The nanobody covers a patch of its target, a VOC domain-containing protein, where strands rich in aromatic side chains form a hydrophobic pocket. The surrounding loops add tyrosines, small polar residues and several acidic groups.

Target: MKNRVTGIGGLFFKSDDPKAAKEWYKKHLGFNTDDYGSTFWWQNKEGNDCSTQWSPFTKDTSYFEPSKKDFMFNYRVENLVELLAELEKEGVTIVGEMQEFEYGKFGWILDNEGNKIELWEPIDAAFK

Starting nanobody: QVQLQESGGGLVQAGGSLRLSCAGSGRISDFFLIAWFRQAPGKEREFVSSIEVSNDNKVYRDSVKGRFTIARDNAANAVYLQMNSLKPEDTAVYYCAAEYLFSPVQYWGQGTQVTVSS

Structure prediction before any mutation:
């Protein structure tokens, strides 16, 4: 039960105009933006490079369903398969099935307020 | 780059049925999800239903639950929306949209008109 989440992997939110939002953050806060938003690099305690994704989505996105909230947080985890199994035993609602892709493994849960959470076992090197 | 195309719209009497199809120039199975939206004249576009293409996790707008069914057919490279017990309130242009895993970028079709008469 220790060190399940190792960091923030993503800050996703609905925007009326994602292009305009990215331009505003670039101009006023100095974000480096691309089609997906912005990638923030940091180092963990072991000195490994880690990434956090900041992405405005259109308000029409279905990616946050079934949550009705205007945001979704992604948390980095070390072993997603084991974590999802433990969370299910604890009665946490699992949304869909785990997906594996070039960026790592992805899973989804609902918290106690119905916020959708994306859990990510990352392959950070895919962003370099 | 990826192009989506809806089909199957038309005119139908209330209580009738239609089946919409969403097909793409690329493989539908490469997306994380496919969703249907609709837009009536003078209204904002609204979510209807979605399906995660690898695991069949499905979501429906409350007003269509029990009447509409979303399904994928990988062999036909398509996602369908079966619409039963249609009501005049379902009249709209229906759009399919696709999203990749871990990406905010959406791909949209051109839309297909559904008209439900009393």
């Amino acid at each position: 039960m220790k060190n399940r989440v190792t960091g923030i992997g993503g800050l996703f939110f609905k925007s009326d105009d994602p292009k305009a939002a990215k331009e505003w953050y670039k101009k006023h806060l100095g974000f480096n933006t691309d089609d997906y938003g912005s990638t923030f690099w940091w180092q963990n305690k072991e000195g490994n490079d880690c990434s956090t994704q900041w992405s405005p989505f259109t308000k029409d996105t279905s990616y946050f369903e079934p949550s009705k909230k205007d945001f979704m947080f992604n948390y980095r985890v070390e072993n997603l398969v084991e974590l999802l199994a433990e969370l299910e035993k604890e009665g946490v609602t699992i949304v869909g099935e785990m997906q594996e892709f070039e960026y790592g493994k992805f899973g989804w849960i609902l918290d106690n307020e119905g916020n959708k959470i994306e859990l990510w076992e990352p392959i950070d090197a895919a962003f370099k | 780059q990826v192009q989506l195309q809806e089909s199957g719209g038309g005119l139908v009497q209330a209580g009738g049925s239609l089946r919409l199809s969403c097909a793409g120039s690329g493989r539908i199975s490469d997306f994380f999800l496919i969703a249907w939206f609709r837009q009536a004249p003078g209204k904002e576009r609204e979510f209807v239903s979605s399906i995660e293409v690898s695991n069949d996790n499905k979501v429906y707008r409350d007003s269509v639950k029990g009447r509409f069914t979303i399904a994928r057919d990988n062999a036909a490279n398509a996602v369908y929306l079966q619409m039963n017990s249609l009501k005049p309130e379902d009249t709209a242009v229906y759009y399919c949209a696709a999203e990749y895993l871990f990406s905010p970028v959406q791909y949209w079709g051109q839309g297909t008109q559904v008209t439900v008469s009393s």

All structures and outcomes here come from computation, and none has been measured in an experiment. Residues are numbered sequentially along each chain, without an antibody numbering scheme.

Initially, the binder's CDR3 loop lies against the aromatic patch, while CDR1, CDR2 and the framework mostly meet the loops around it. Each trial edits the parent sequence, meaning the best binder so far, and is compared with it.

Trial 1, L101W+P104Y+Q106Y, greatly reduces predicted binding. In the parent sequence, Leu101 rests against target Tyr63, Phe101, Phe106 and Trp108, binder Pro104 against target Tyr36, Ser55 and Phe57, and binder Gln106 hydrogen-bonds to target Thr58 and the Asp60 backbone. The variant cannot be placed reliably, so crowding by the larger rings is only a guess.

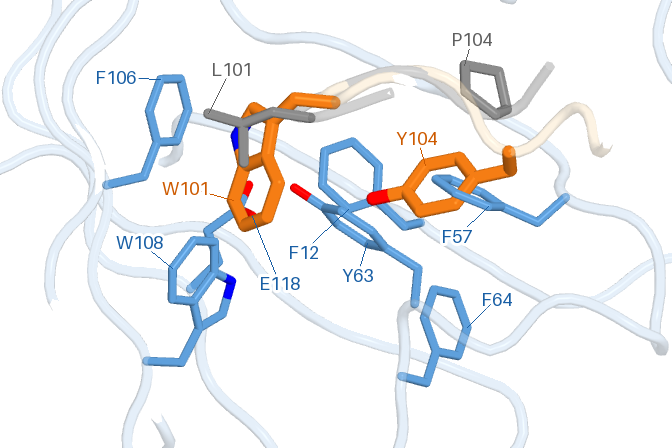
P104Y+L101W overlaid on the parent's pose near target Phe57, Tyr63 and Trp108, with old side chains gray, new ones orange and target residues blue. Each close-up shows one of several predicted models, with close polar atoms joined by dashes; the text counts only contacts that most of the models share.

With P104W+Q106N in trial 2, the modelled interface deteriorates sharply. No dependable pose emerges. Tryptophan may not fit the proline's site, and the shorter asparagine may fall short of glutamine's hydrogen-bond partners.

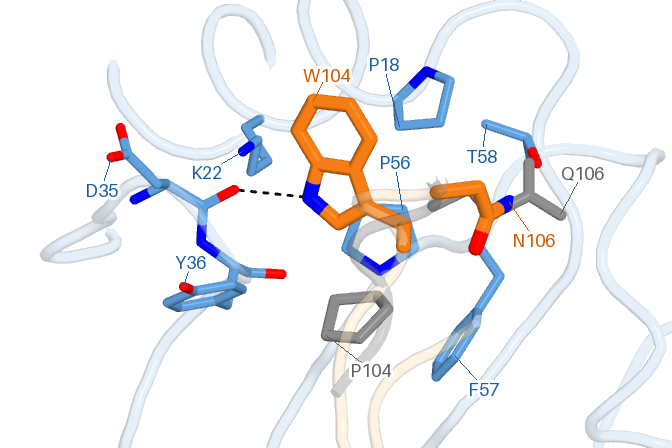
P104W+Q106N beside target Tyr36, Phe57 and Thr58.

Trial 3, F32I+P104F, is expected to hurt badly. Besides replacing the proline, it removes a CDR1 ring that contacts target Tyr63, Gln99 and Trp108. The binder's position becomes uncertain, and either edit could be responsible.

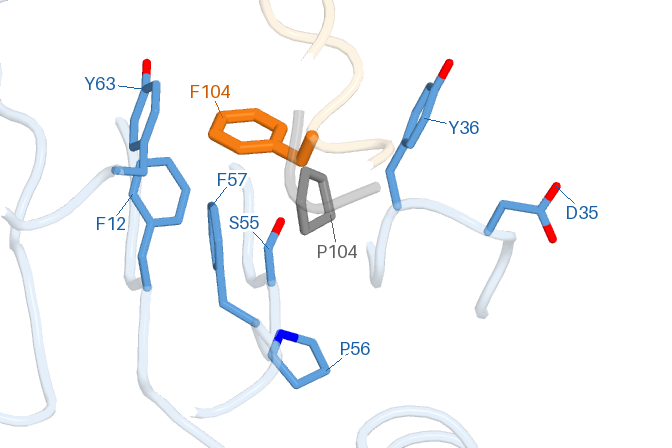
P104F overlaid on the parent's pose near target Tyr36, Ser55 and Phe57.

In trial 4, the P104V variant is predicted to bind far more weakly. Valine is nonpolar and close to proline in size, yet this edit alone leaves no credible complex. Proline's ring restricts the backbone, so it may shape CDR3 as well as fit against target Tyr36 and Phe57.

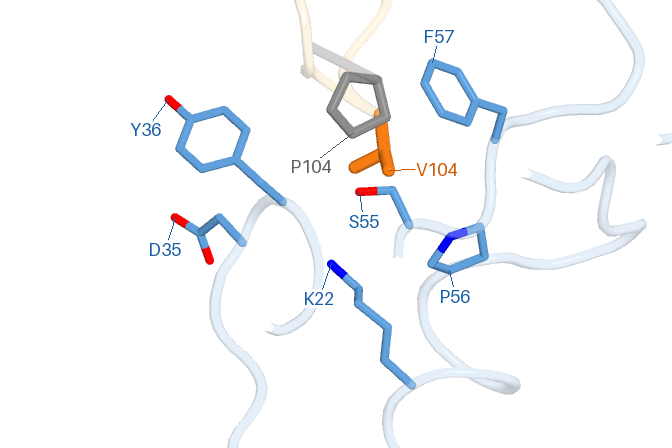
P104V with target Tyr36, Ser55 and Phe57.

Trial 5 combines L33V+S50H+P104L, and predicted binding falls steeply. Binder Leu33 originally leans on target Ser62 and Tyr63, while binder Ser50 only grazes that serine. The new contacts cannot be established, though losing the proline could be enough to explain the result.

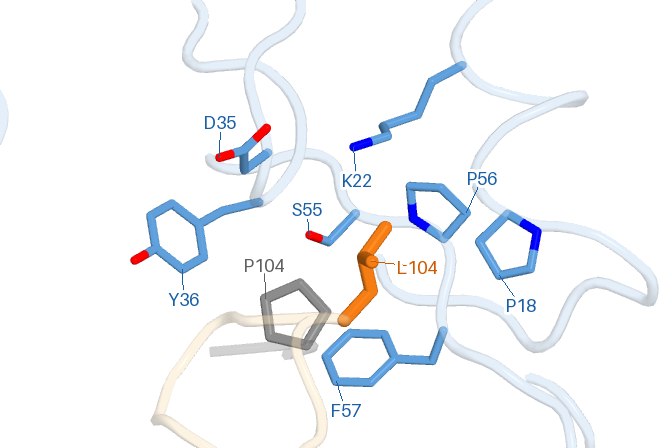
P104L near target Asp35, Tyr36 and Phe57.

For L33H+F102V, trial 6, the modelled interface deteriorates severely. Binder Phe102 fills the pocket formed by target Phe12, Gln53, Tyr103, Phe106, Trp120 and Phe127, and its backbone hydrogen-bonds to target Tyr63. Valine probably underfills this space, and histidine adds polarity at the binder's Leu33 site, but there is no trustworthy pose to check.

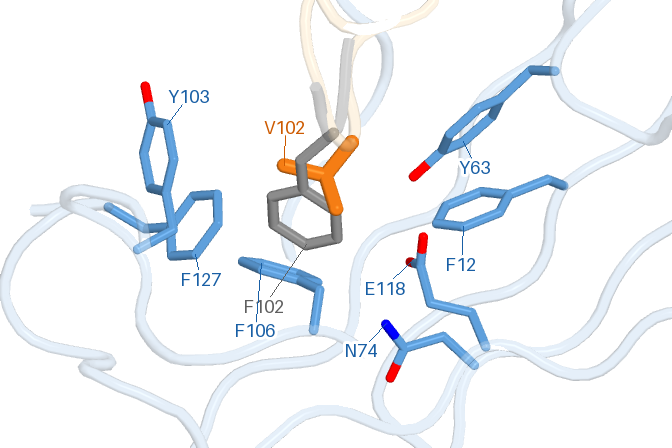
F102V among target Phe12, Tyr103, Phe106 and Phe127.

Trial 7, E52K+Y100F, strongly reduces predicted binding. Binder Glu52 only brushes target Gly96, as binder Tyr100 does target Tyr63, so these contacts do not explain why the variant has no settled position. The charge reversal is the more drastic chemical change.

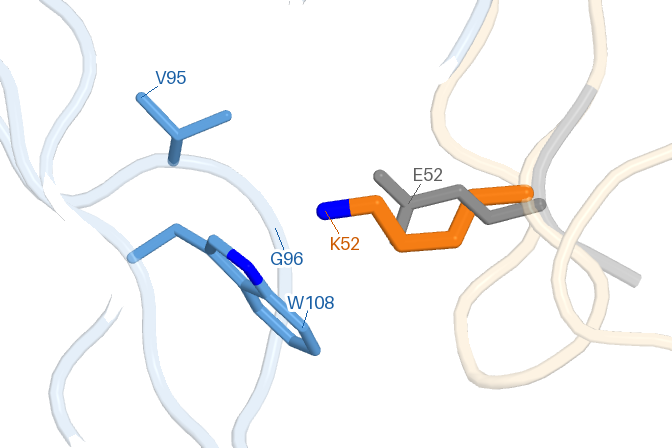
E52K overlaid on the parent's pose near target Val95, Gly96 and Trp108.

P104I alone, in trial 8, is expected to hurt greatly. The proline's fit against target Tyr36, Ser55 and Phe57 gives way to an uncertain arrangement. As with valine, hydrophobicity seems a poor substitute for proline's geometry.

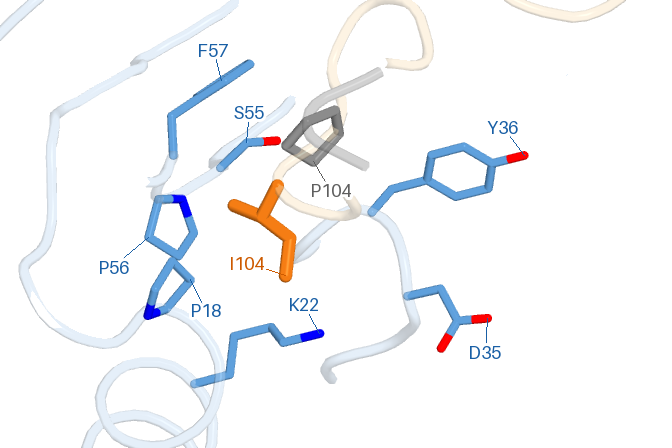
P104I beside target Tyr36, Pro56 and Phe57.

The variant in trial 9, N55F+F102D+Q106E, is predicted to bind much more weakly. Binder Asn55 previously touched target Glu97, and the new complex is too uncertain to read. Plausibly, aspartate is costly to bury in the aromatic pocket, and binder Glu106 is repelled by target Asp60.

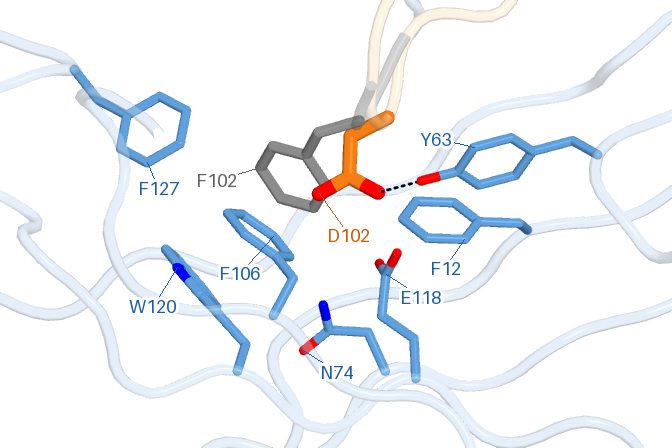
F102D among target Phe12, Phe106, Glu118 and Trp120.

Trial 10 pairs F32L+F102R, and the modelled interface deteriorates drastically. The binder gives up its ring against target Trp108 and its ring in the pocket, and finds no convincing placement. Arginine has length, but its charge probably suits this nonpolar site poorly.

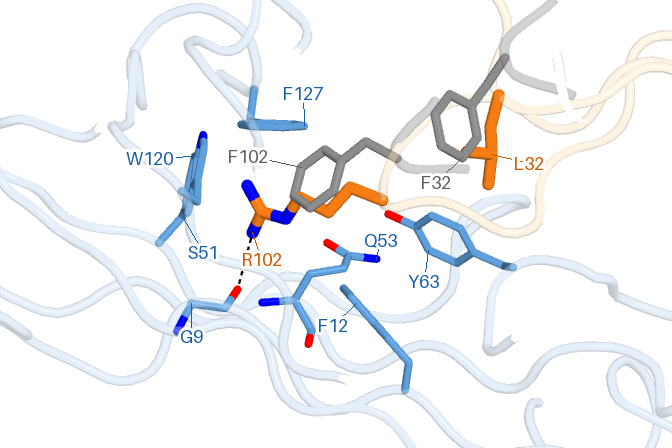
F102R+F32L with target Phe12, Gln53, Tyr63 and Trp120.

After E99P in trial 11, predicted binding is much reduced. Binder Glu99 hydrogen-bonds to target Thr61 and the Ser62 backbone, which proline's side chain cannot do. Without a reliable pose, lost bonds cannot be distinguished from a distorted CDR3.

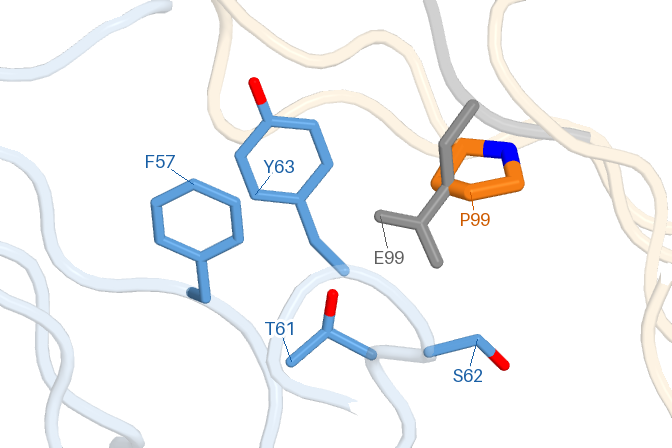
E99P overlaid on the parent's pose near target Thr61, Ser62 and Tyr63.

Trial 12 makes the edit N57Y, and predicted binding is greatly improved. In CDR2, asparagine scarcely reaches target Val95 and Gly96, whereas tyrosine lies against both. Glycine leaves its backbone exposed, which probably offers a broad ring a good resting place. Elsewhere, binder Phe47, Val59 and Phe102 gain contacts with target Glu65, Pro66 and Phe101, respectively. N57Y is the first edit carried into the parent sequence.

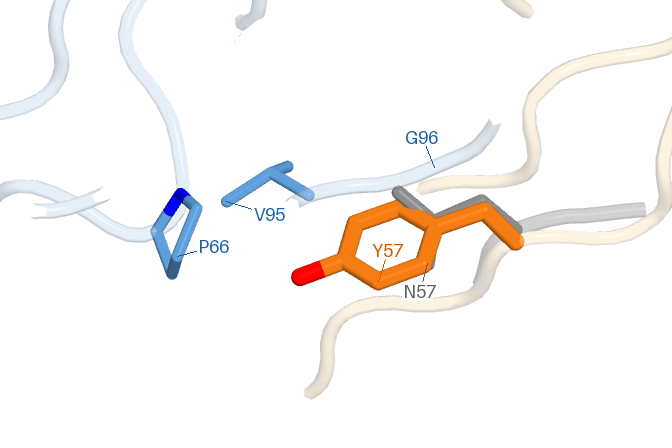
N57Y with target Pro66, Val95 and Gly96.

F102M, in trial 13, leaves predicted binding essentially unchanged. Methionine retains contact with target Phe12, Gln53, Phe106 and Trp120, plus the backbone bond to Tyr63, but loses target Phe101, Tyr103 and Phe127. Meanwhile the framework gains contacts along target Asp60 to Ser62. A long, flexible, nonpolar chain apparently can stand in for the ring. The edit is not kept.

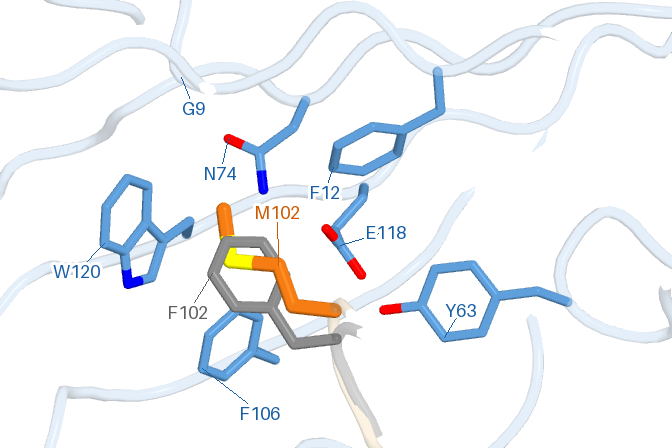
F102M among target Phe12, Phe106 and Trp120.

In trial 14, N55D+L101V, the modelled interface improves. Binder Asp55 still touches target Glu97 and now hydrogen-bonds to its backbone and to target Gln99, which may outweigh having like charges close together. Binder Glu52 also bonds to that glutamine. The smaller binder Val101 loses target Tyr63 but keeps target Phe101, Phe106 and Trp108. Their separate contributions are unknown, and both edits join the parent sequence.

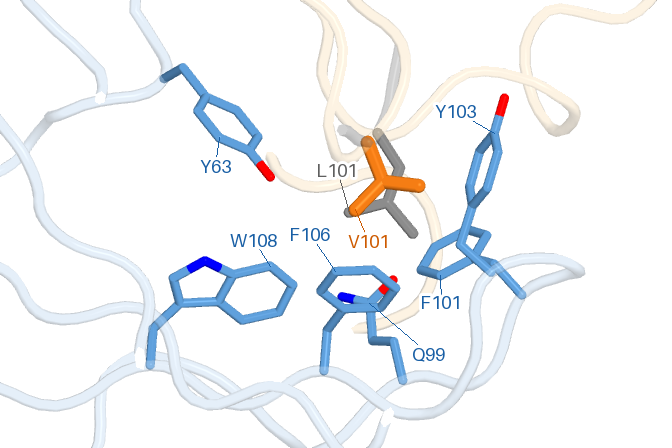
L101V near target Tyr63, Phe101, Phe106 and Trp108.

Trial 15, L33I+F102M, is expected to make little difference. Isoleucine preserves leucine's contacts with target Ser62 and Tyr63, and methionine keeps the pocket contacts except target Tyr103. Binder Glu99 adds hydrogen bonds to target Ser62 and the Tyr63 backbone, without evident net benefit. The parent sequence stays as it is.

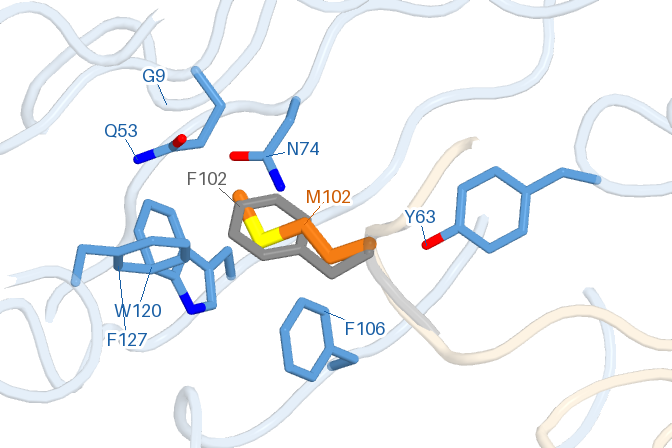
F102M with target Gln53, Trp120 and Phe127.

Trial 16 gives a Y100F+F102M+V105I variant that is predicted to bind more tightly. Binder Ile105 reaches target Tyr36 as well as Asp35, which valine already touched. Binder Phe100 remains at the fringe of target Tyr63, and binder Met102 occupies the pocket without reaching target Tyr103. Binder Glu99 gains a bond to target Ser62, while binder Leu33 loses its contacts and Pro104 parts from target Ser55. Isoleucine's extra reach is a plausible cause, though no variant isolates it. All three edits are carried forward.

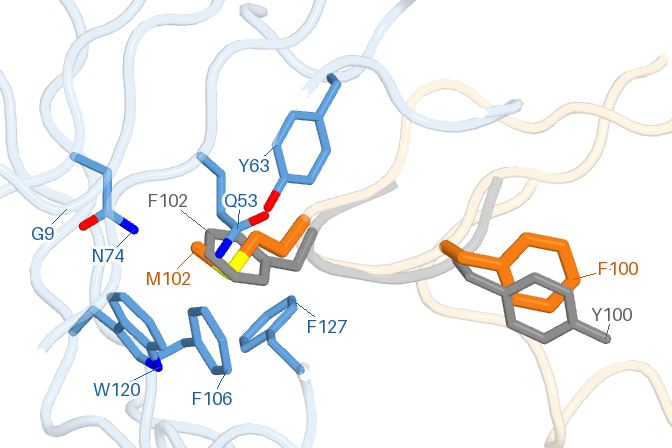
F102M+Y100F near target Tyr63, Phe106 and Trp120.

With V101Y+M102V+Q106T in trial 17, predicted binding is sharply reduced. Binder Tyr101 loses target Phe106. Binder Val102 touches target Tyr103, Phe106 and Phe127 but no longer Phe12, Gln53 or Trp120, and the backbone bond to target Tyr63 disappears. Binder Thr106 lacks glutamine's bond to the target's Asp60 backbone. The shortened side chains seem unable to reach their partners, although the blame cannot be divided, and the edits are dropped.

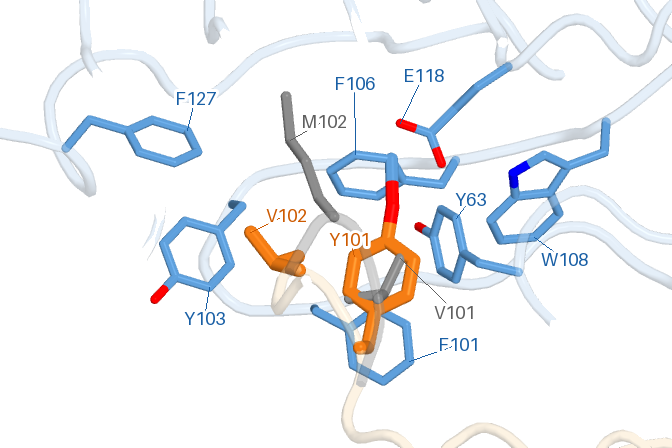
M102V+V101Y among target Phe101, Tyr103, Phe106 and Trp108.

Trial 18, F32W+V59I, is expected to hurt. Binder Trp32 adds target Phe101 to the old ring's contacts, and binder Ile59 meets target Glu65 and Pro66 as valine did. However, binder Glu52 and Asp55 lose their hydrogen bonds to target Gln99, and binder Glu99 loses its bond to target Thr61. The added bulk may disturb these polar contacts. Neither edit is retained.

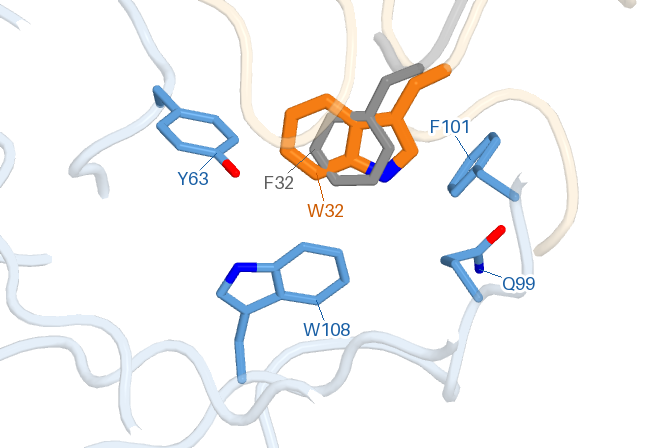
F32W beside target Tyr63, Gln99, Phe101 and Trp108.

The best design comes from trial 16. It carries N55D+N57Y+Y100F+L101V+F102M+V105I, has a confidently modelled interface, and is predicted to bind much more tightly than the starting nanobody.

Final nanobody: QVQLQESGGGLVQAGGSLRLSCAGSGRISDFFLIAWFRQAPGKEREFVSSIEVSDDYKVYRDSVKGRFTIARDNAANAVYLQMNSLKPEDTAVYYCAAEFVMSPIQYWGQGTQVTVSS

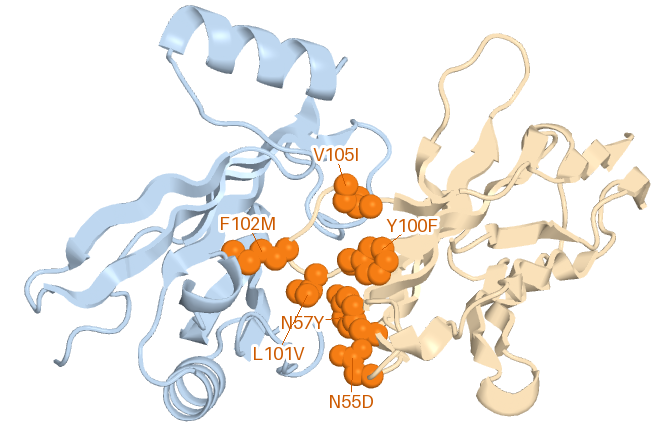
The final complex, with the target pale blue, the binder pale orange and side chains that differ from the start as orange spheres.

Against this target, the predictions favor a nonpolar CDR3 core: phenylalanine or methionine at binder position 102 for the aromatic pocket, valine or leucine at 101, and proline at 104 against target Tyr36 and Phe57, with isoleucine fitting beside it at 105. The clearest single gain comes from tyrosine at binder position 57, covering target Val95 and Gly96.

Around that core, they favor hydrogen bonds from binder Glu99 and Gln106 to the target's Asp60 to Ser62 loop, and from binder Glu52 and Asp55 to target Gln99, with binder Phe32 alongside. In the final model, framework Glu44 and Arg45 also form salt bridges with target Lys59 and Asp60.

The predictions argue most directly against replacing binder Pro104 or putting proline at 99. From combined edits only, they also caution against short or charged side chains at 102, lysine at 52, and extra bulk that gains packing at the expense of hydrogen bonds.